# Shaping a minibinder against a putative pre-16S rRNA nuclease

The target is a putative pre-16S rRNA nuclease from Myxococcia, possibly a single domain of the protein. Its site is mainly helical, with neighbouring loops and strands, and mixes nonpolar and charged side chains.

Target sequence: MPRRVVAVDLGTRRMGVAVTDGLGLTAQPHATIERHGGQRDLDAIAAVVKQFDAERVVLGLPLDPEGRAGRAARSAEAFAERLRAVLTVPVEMIDESFSTVEATEVLLAADMSREKRKQVIDRVAAAIILQRWLAARPVLPESAP

The binder has 71 residues and two helices.

Starting sequence: SNEEFRRNFRRLRREFRDELKEILEKYVRRDAGDDDDDDDKDFEKRLIKDMVPLFTKFYKRYKELKRLARQ

Predicted structure:
């Protein structure tokens, strides 16, 4: 059976988390984690990795609205390095251009009454990142008829 | 050129945002009037289903734009 992959969408206040299904074919939204900074954020991700016995973490690499790598991308890379120090599995960065990050900000600006929806959107953003990663890797051989 | 890339990227991004807004407004309006215990799971599944083709389309166009700018 394919091992799980965990994707994380790093926000300023929250982290969206998604995990592959048991077949490794689709991304499933899993959780929204409040950011507290420092070790607590890393430990929260490590707990998800342990929960699913994940083989890999995929972390979004945020670009600015103009498609350039800037401060957010450097912050995400720094987070990835710290995460690698506490995990025994690889952490891979993937370009999250045209992710739901911009969509979440637009939605939050338009409908501030939907806190439950904001948290769901964060999880969905992580799932889209993971589905992008799945689509970008080589096609896996069929393992079951 | 860099300026041509940035101009085309802004255009692409605007198109993306317009289409995404239509999708999100469908889900914002629905959630405002319909709130049961399992709608979060259905909402997430429907949102992903609608968003994946959009993200795939615009990501492919973005990659092509980057490829052309590199030449």
């Amino acid at each position: 059976m394919p091992r799980r992959v965990v994707a994380v969408d790093l926000g300023t206040r929250r982290m969206g988390v998604a995990v592959t299904d048991g077949l490794g074919l689709t991304a499933q939204p899993h959780a929204t984690i409040e950011r507290h900074g420092g070790q607590r954020d890393l430990d929260a991700i490590a707990a998800v990795v342990k929960q699913f016995d994940a083989e890999r973490v995929v972390l979004g690499l945020p670009l600015d609205p103009e498609g350039r790598a800037g401060r957010a991308a450097r912050s995400a890379e720094a987070f990835a390095e710290r995460l690698r120090a506490v995990l025994t599995v690889p952490v891979e960065m993937i370009d999250e251009s045209f992710s739901t990050v911009e969509a979440t900000e637009v939605l939050l600006a338009a409908d501030m009454s939907r806190e439950k929806r904001k948290q769901v959107i964060d999880r969905v953003a992580a799932a889209i990142i993971l589905q992008r990663w799945l689509a970008a890797r080589p096609v896996l051989p069929e393992s079951a008829p | 050129s860099n300026e041509e890339f940035r101009r085309n990227f802004r255009r692409l991004r605007r198109e993306f945002r317009d289409e995404l807004k239509e999708i999100l407004e469908k889900y914002v309006r629905r959630d405002a009037g319909d709130d049961d215990d399992d709608d979060d799971k259905d909402f997430e599944k429907r949102l992903i289903k609608d968003m994946v083709p959009l993200f795939t389309k615009f990501y492919k166009r973005y990659k092509e734009l980057k490829r052309l700018a590199r030449q």

All structures and effects on binding come from computation, with none measured. Each mutant is built from and compared with the current lead, the best design so far. Substitutions always refer to the binder.

## Along the two binder helices

What does Arg17Lys + Tyr62Phe do to the starting design?

Result: The pair is predicted to be tolerated, without gain, so the start remains the current lead. Helix 1 keeps its positive charge and helix 2 loses a hydroxyl. Neither design has a reliable placement on the target, so contacts cannot be interpreted.

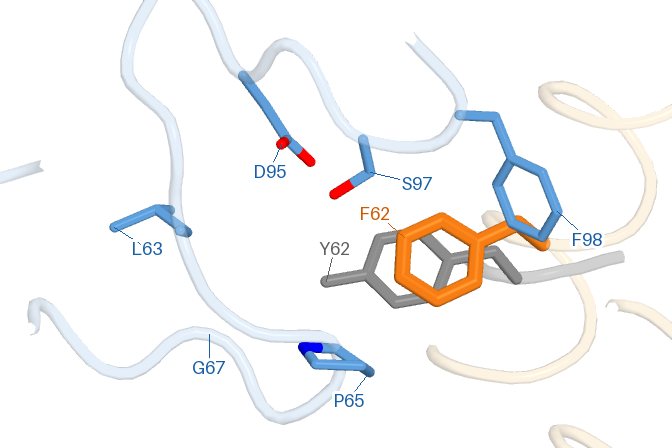
Tyr62Phe is shown with the old side chain gray, the new one orange, and target residues, including Pro65, Ser97 and Phe98, blue. These views use one predicted model apiece and draw its polar contacts as dashes; only those that persist from model to model count as bonds in the text.

How does Arg10Phe + Phe16Val + Tyr59Val fare?

Result: This mutant is expected to be a weaker binder and is dropped. One charge gives way to a ring, while two rings shrink to valine. Valine suits helices poorly, a possible cause, though the binding geometry remains uncertain.

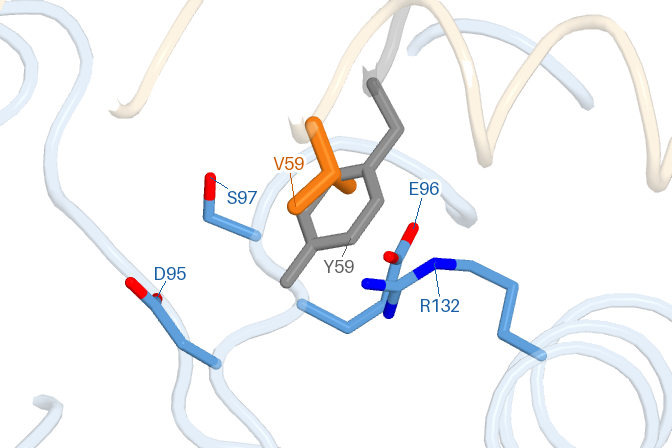
Tyr59Val appears with target Asp95, Ser97 and Arg132.

Does Leu20Met + Phe55Tyr make a difference?

Result: Predicted binding is about unchanged, and the start is retained. Helix 1 receives a more flexible nonpolar side chain and helix 2 an extra hydroxyl, but the binder still finds no dependable position.

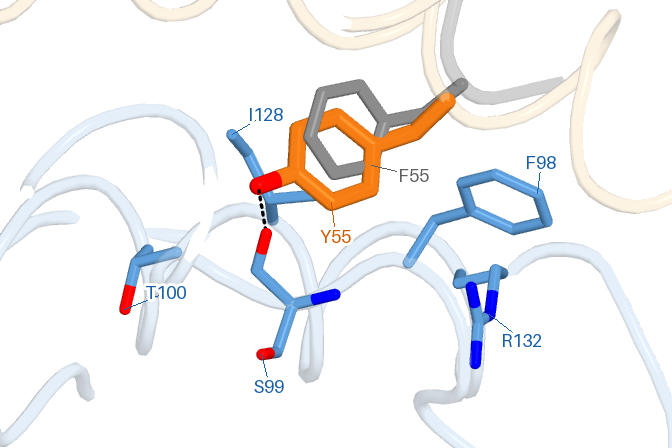
Phe55Tyr is shown beside target Phe98, Ser99 and Ile128.

What follows from Arg6Tyr + Arg13Tyr + Leu20Val?

Result: The set is predicted to impair binding and is discarded. Helix 1 loses two positive charges and some nonpolar bulk at position 20. No trustworthy contacts are available to explain the decline.

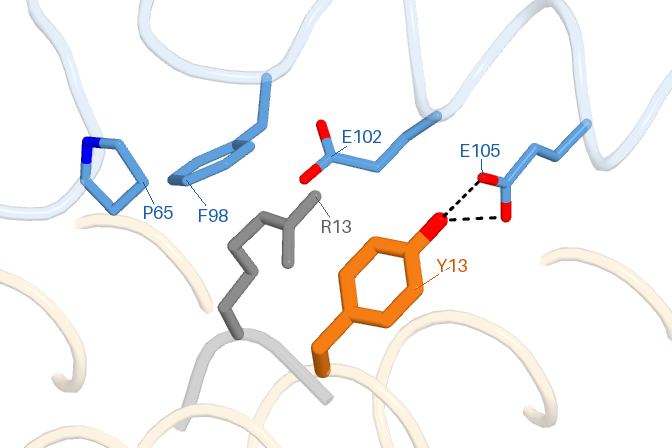
Arg13Tyr appears with target Phe98, Glu102 and Glu105.

What is the effect of Arg17Lys + Val28Lys + Asp40Lys?

Result: These lysines are predicted to be roughly neutral for binding and are not kept. Both helices become more positive, yet the added charge does not settle where the binder sits.

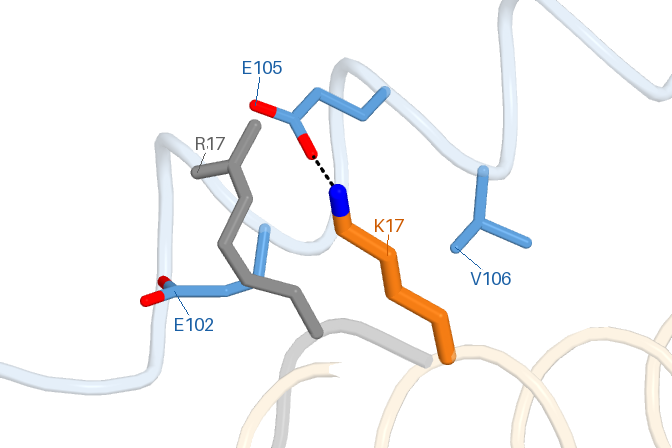
Arg17Lys is drawn with target Glu102, Glu105 and Val106.

How does Leu12Gly + Glu44Gln + Phe55Leu compare?

Result: A weaker binder is expected, so the start stays. Glycine may loosen helix 1, while helix 2 loses a charge and a ring. With placement still unresolved, the cause is uncertain.

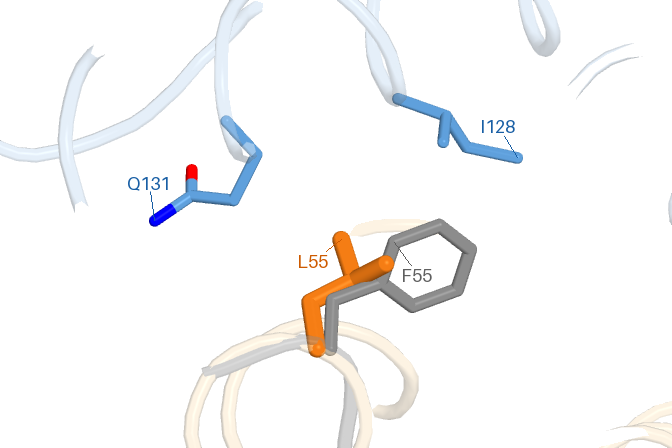
Phe55Leu is shown with target Ile128 and Gln131, the old binder overlaid on the new pose.

## Around the target's Glu66 and Phe98 loops

What happens with Tyr27Trp + Phe55Tyr + Lys66Arg?

Result: The combination is predicted to improve binding and becomes the current lead. The binder now has a defined placement. On helix 2, Tyr55 rests against target Phe98, Ser99 and Ile128 and hydrogen-bonds to the Ser99 backbone, while Arg66 lies against target Glu66 and Gly67. Trp27, on helix 1, makes no consistent contact.

Tyrosine suits a nonpolar patch edged by polar backbone groups. However, Phe55Tyr brings no gain alongside Leu20Met, so it cannot take sole credit.

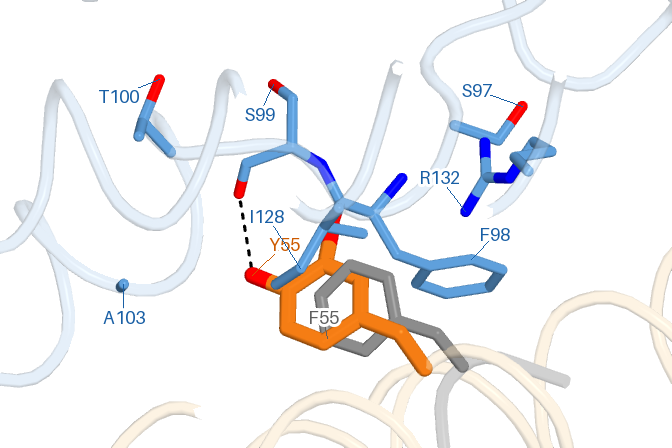
Phe55Tyr appears among target Phe98, Ser99, Ala103 and Ile128.

What does Phe5Met + Glu25Met + Arg66Thr do?

Result: It is predicted to be severely damaging and is rejected. In the current lead, Phe5 and Arg66 both meet the target loop around Glu66, whereas Glu25 only grazes target Met112. The mutant loses its reliable placement, perhaps because methionine and the short threonine cover that loop less well.

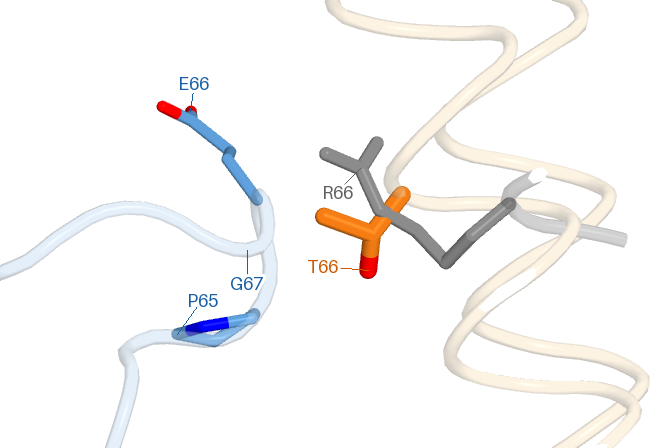
Arg66Thr is shown with target Pro65, Glu66 and Gly67.

How does the design respond to Leu12Tyr + Tyr59Asp + Arg66Tyr?

Result: A far weaker binder is expected, and the current lead stands. Beforehand, Leu12 touches target Phe98, Tyr59 hydrogen-bonds to target Asp95, and Arg66 meets target Glu66. Afterwards, no placement is dependable. Adding an acid and removing a base near these target carboxylates may be unfavorable, and Tyr12 may be too bulky.

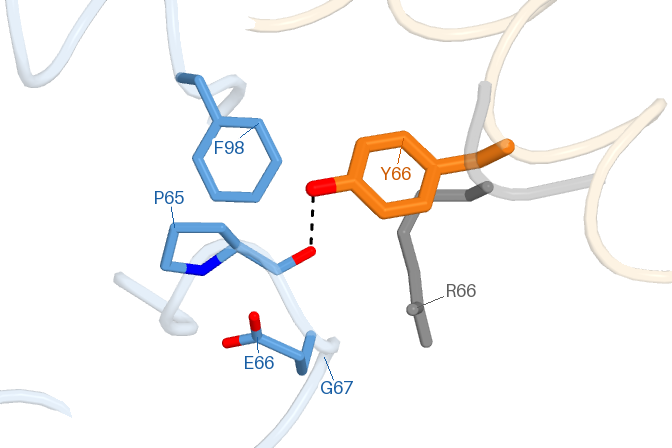
Arg66Tyr appears with target Pro65, Glu66, Gly67 and Phe98.

## The target's helical face and its edges

What comes of Arg17Lys + Lys49Leu + Pro53Ala?

Result: Together they are predicted to improve binding greatly, and all are carried forward. Lys17 keeps arginine's salt bridge to target Glu105 and contact with Val106, but touches Glu102 without bridging to it. Leu49 gains a nonpolar contact with target Pro29, where lysine had no steady partner.

Position 53 makes no lasting contact either way, though removing proline may regularize helix 2. Consistent with that, binder Ile48, Met51 and Val52 gain contacts with target Arg123, Val120 and Val124, respectively, while some contacts elsewhere are lost. No substitution is tested alone.

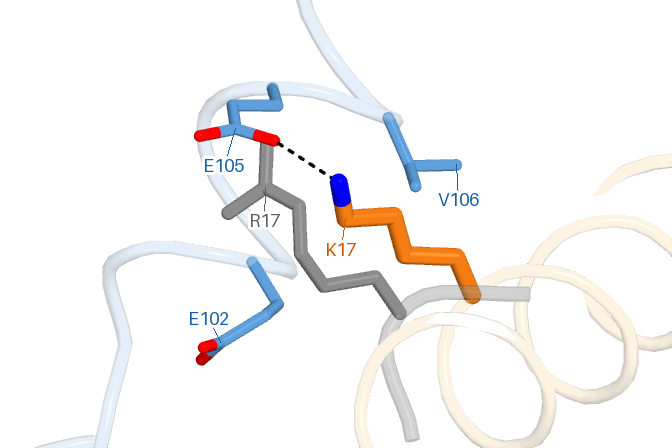
Arg17Lys is shown beside target Glu102, Glu105 and Val106.

What does Arg13Glu + Leu49Tyr + Tyr55Glu change?

Result: The set is predicted to impair binding sharply and is dropped. Arg13's salt bridges to target Glu102 and Glu105 vanish, and those acids probably repel Glu13. Tyr49 loses leucine's contact with target Pro29. As the binder shifts, Glu55 bonds to target Thr100 and Arg132, but gives up tyrosine's packing against target Phe98, Ala103, Val124 and Ile128. New polar bonds need not repay lost packing.

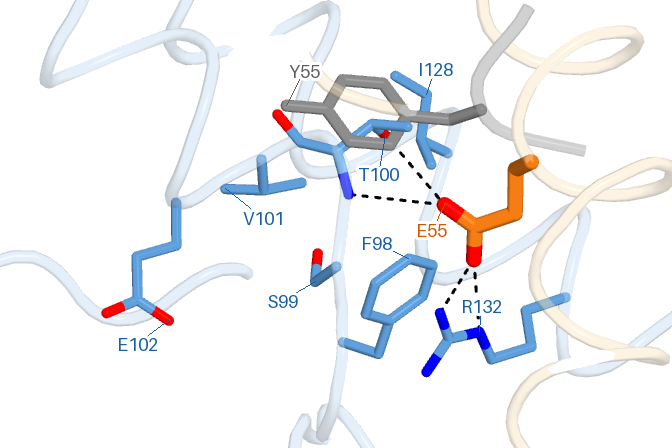
Tyr55Glu appears with target Phe98, Thr100, Ile128 and Arg132.

Where does Arg13Asp + Leu24Glu + Tyr62Phe leave the design?

Result: This mutant is expected to bind much more weakly and is set aside. Asp13 loses the bridges to the target's glutamates. Glu24 brings charge to where leucine met the nonpolar target Val106 and Leu107. Phe62 preserves the ring contacts but loses hydrogen bonds to target Ser97 and the Pro65 backbone. Any of these could contribute.

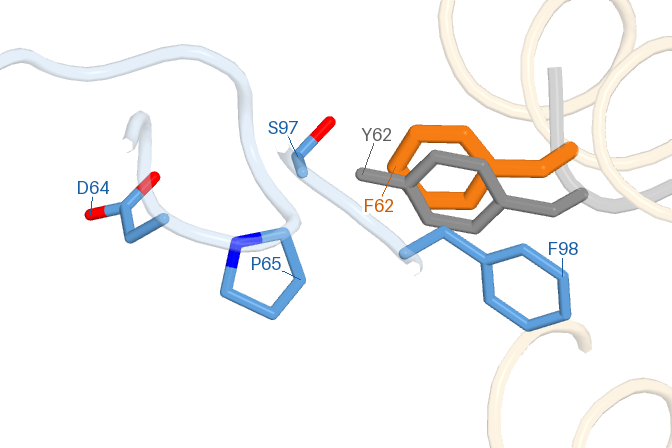
Tyr62Phe is drawn with target Pro65, Ser97 and Phe98.

How does Ile48Arg + Phe58Tyr fare?

Result: The pair is predicted to be damaging and is not kept. On helix 2, Arg48 loses isoleucine's contact with target Val120 and sits against target Arg123, where like charges may repel. Either ring at position 58 touches target Phe98, so the contacts reveal no role for the added hydroxyl.

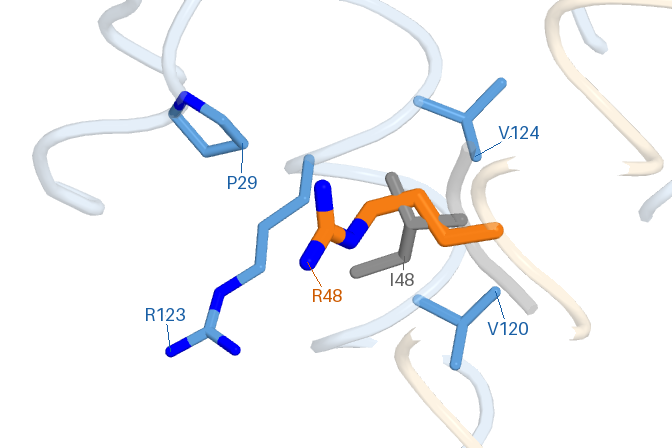
Ile48Arg appears among target Pro29, Val120, Arg123 and Val124.

What is the outcome of Leu12Met + Lys17Ser + Val52Ser?

Result: Binding is predicted to suffer heavily, so the current lead remains. There, Leu12 touches target Phe98, Lys17 pairs with target Glu105, and Val52 nestles against target Val124, Ala127 and Ile128. The mutant cannot be placed reliably, plausibly because serine supplies neither lysine's charge nor valine's nonpolar surface.

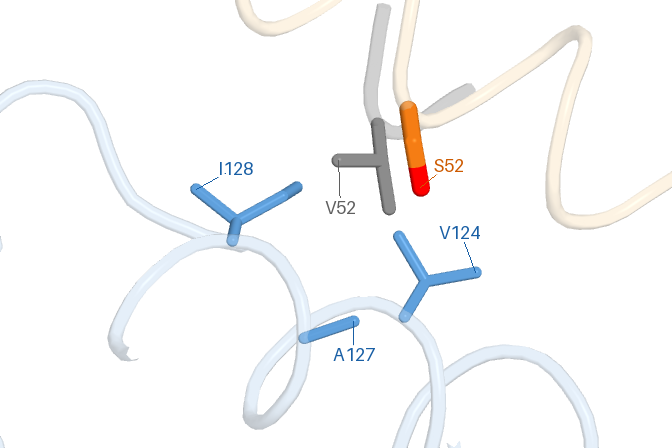
Val52Ser is shown with target Val124, Ala127 and Ile128.

Does Leu24Phe + Leu49Met + Thr56Val alter the prediction?

Result: A weaker binder is expected, and the set is discarded. Phe24 keeps leucine's contact with target Leu107 but trades Val106 for Ala110 and Met112. Met49 still meets target Pro29, and position 56 still only brushes target Gln131. The larger ring may fit less well, although its effect is not isolated.

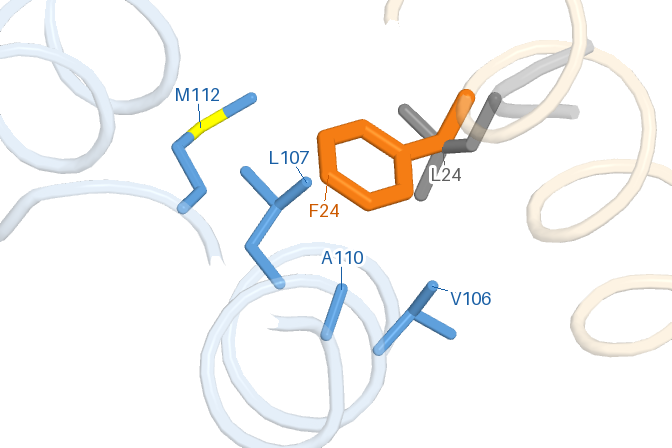
Leu24Phe appears with target Val106, Leu107, Ala110 and Met112.

## Binder helix 1 beside target Phe98

What happens with Phe16Leu + Val28Lys?

Result: The pair is predicted to be advantageous and gives the new current lead. Leu16 retains phenylalanine's contacts with target Phe98 and Glu102, suggesting that a ring is unnecessary here. Lys28 donates a hydrogen bond to the target's Ala110 backbone, where valine made no steady contact.

Nearby, binder Tyr55 exchanges its backbone hydrogen bond with target Ser99 for one with Glu102. The gain could reflect either substitution or both.

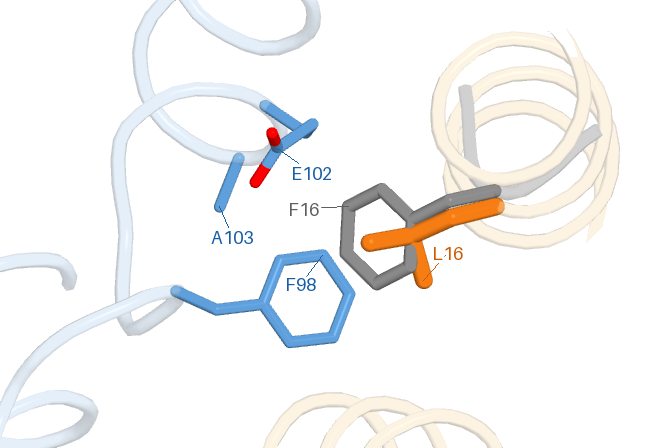
Phe16Leu is shown beside target Phe98, Glu102 and Ala103.

How does Phe9Leu + Lys21Glu + Lys45Asn compare?

Result: These substitutions are predicted to impair binding and are not adopted. Leu9 only skims target Pro65 and Phe98, which phenylalanine packs against. Glu21 still touches target Val106 but brings negative charge toward an acidic helix. Asn45 hydrogen-bonds to target Arg123, replacing lysine's contacts with target Gln28 and Pro29. Reduced packing may explain part of the loss.

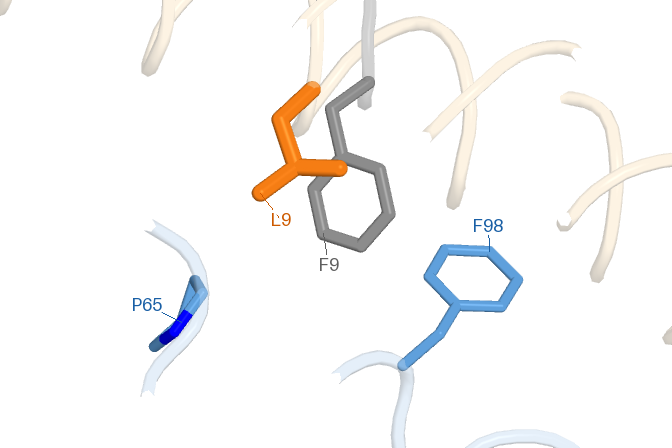
Phe9Leu appears with target Pro65 and Phe98.

## The whole interface

The best design overall carries Phe16Leu + Arg17Lys + Tyr27Trp + Val28Lys + Lys49Leu + Pro53Ala + Phe55Tyr + Lys66Arg. It is expected to be a far stronger binder than the start, and its interface is modelled with confidence.

Final sequence: SNEEFRRNFRRLRRELKDELKEILEKWKRRDAGDDDDDDDKDFEKRLILDMVALYTKFYKRYKELRRLARQ

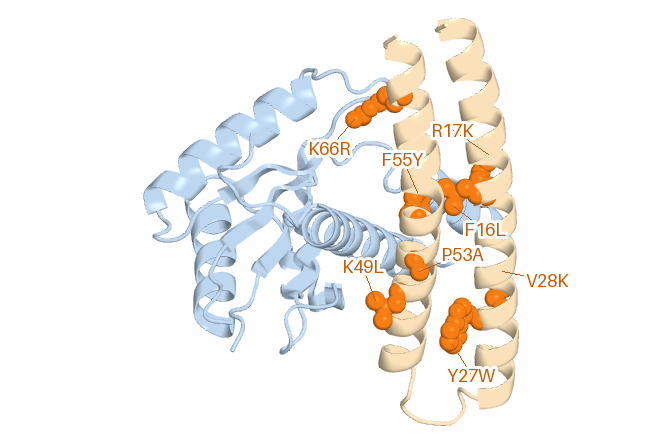
The final complex shows the target in pale blue and the binder in pale orange, with side chains that differ from the start as orange spheres.

The predictions favor a nonpolar core spanning both binder helices. Phe9, Leu12, Leu16 and Phe58 surround target Phe98, while Leu20 and Leu24 cover target Ala103, Val106 and Leu107. Binder Ile48, Leu49, Met51 and Val52 supply aliphatic surface around target Pro29, Val124 and Ile128.

They also favor tyrosines at binder positions 55 and 62, which combine packing with hydrogen bonds, and long, positive side chains at 13, 17 and 66, opposite target Glu102, Glu105 and Asp95. At the edge, binder Lys28 and Lys45 add hydrogen bonds, and Glu44 pairs with target Arg123.

Because every mutant combines substitutions, the cautions are inferences. The predictions disfavor acids at binder positions 13, 24, 55 and 59, polar or charged replacements at 48 and 52, a smaller side chain at 9, a ring at 24, and the loss of Arg66. They also lean toward keeping proline out of helix 2.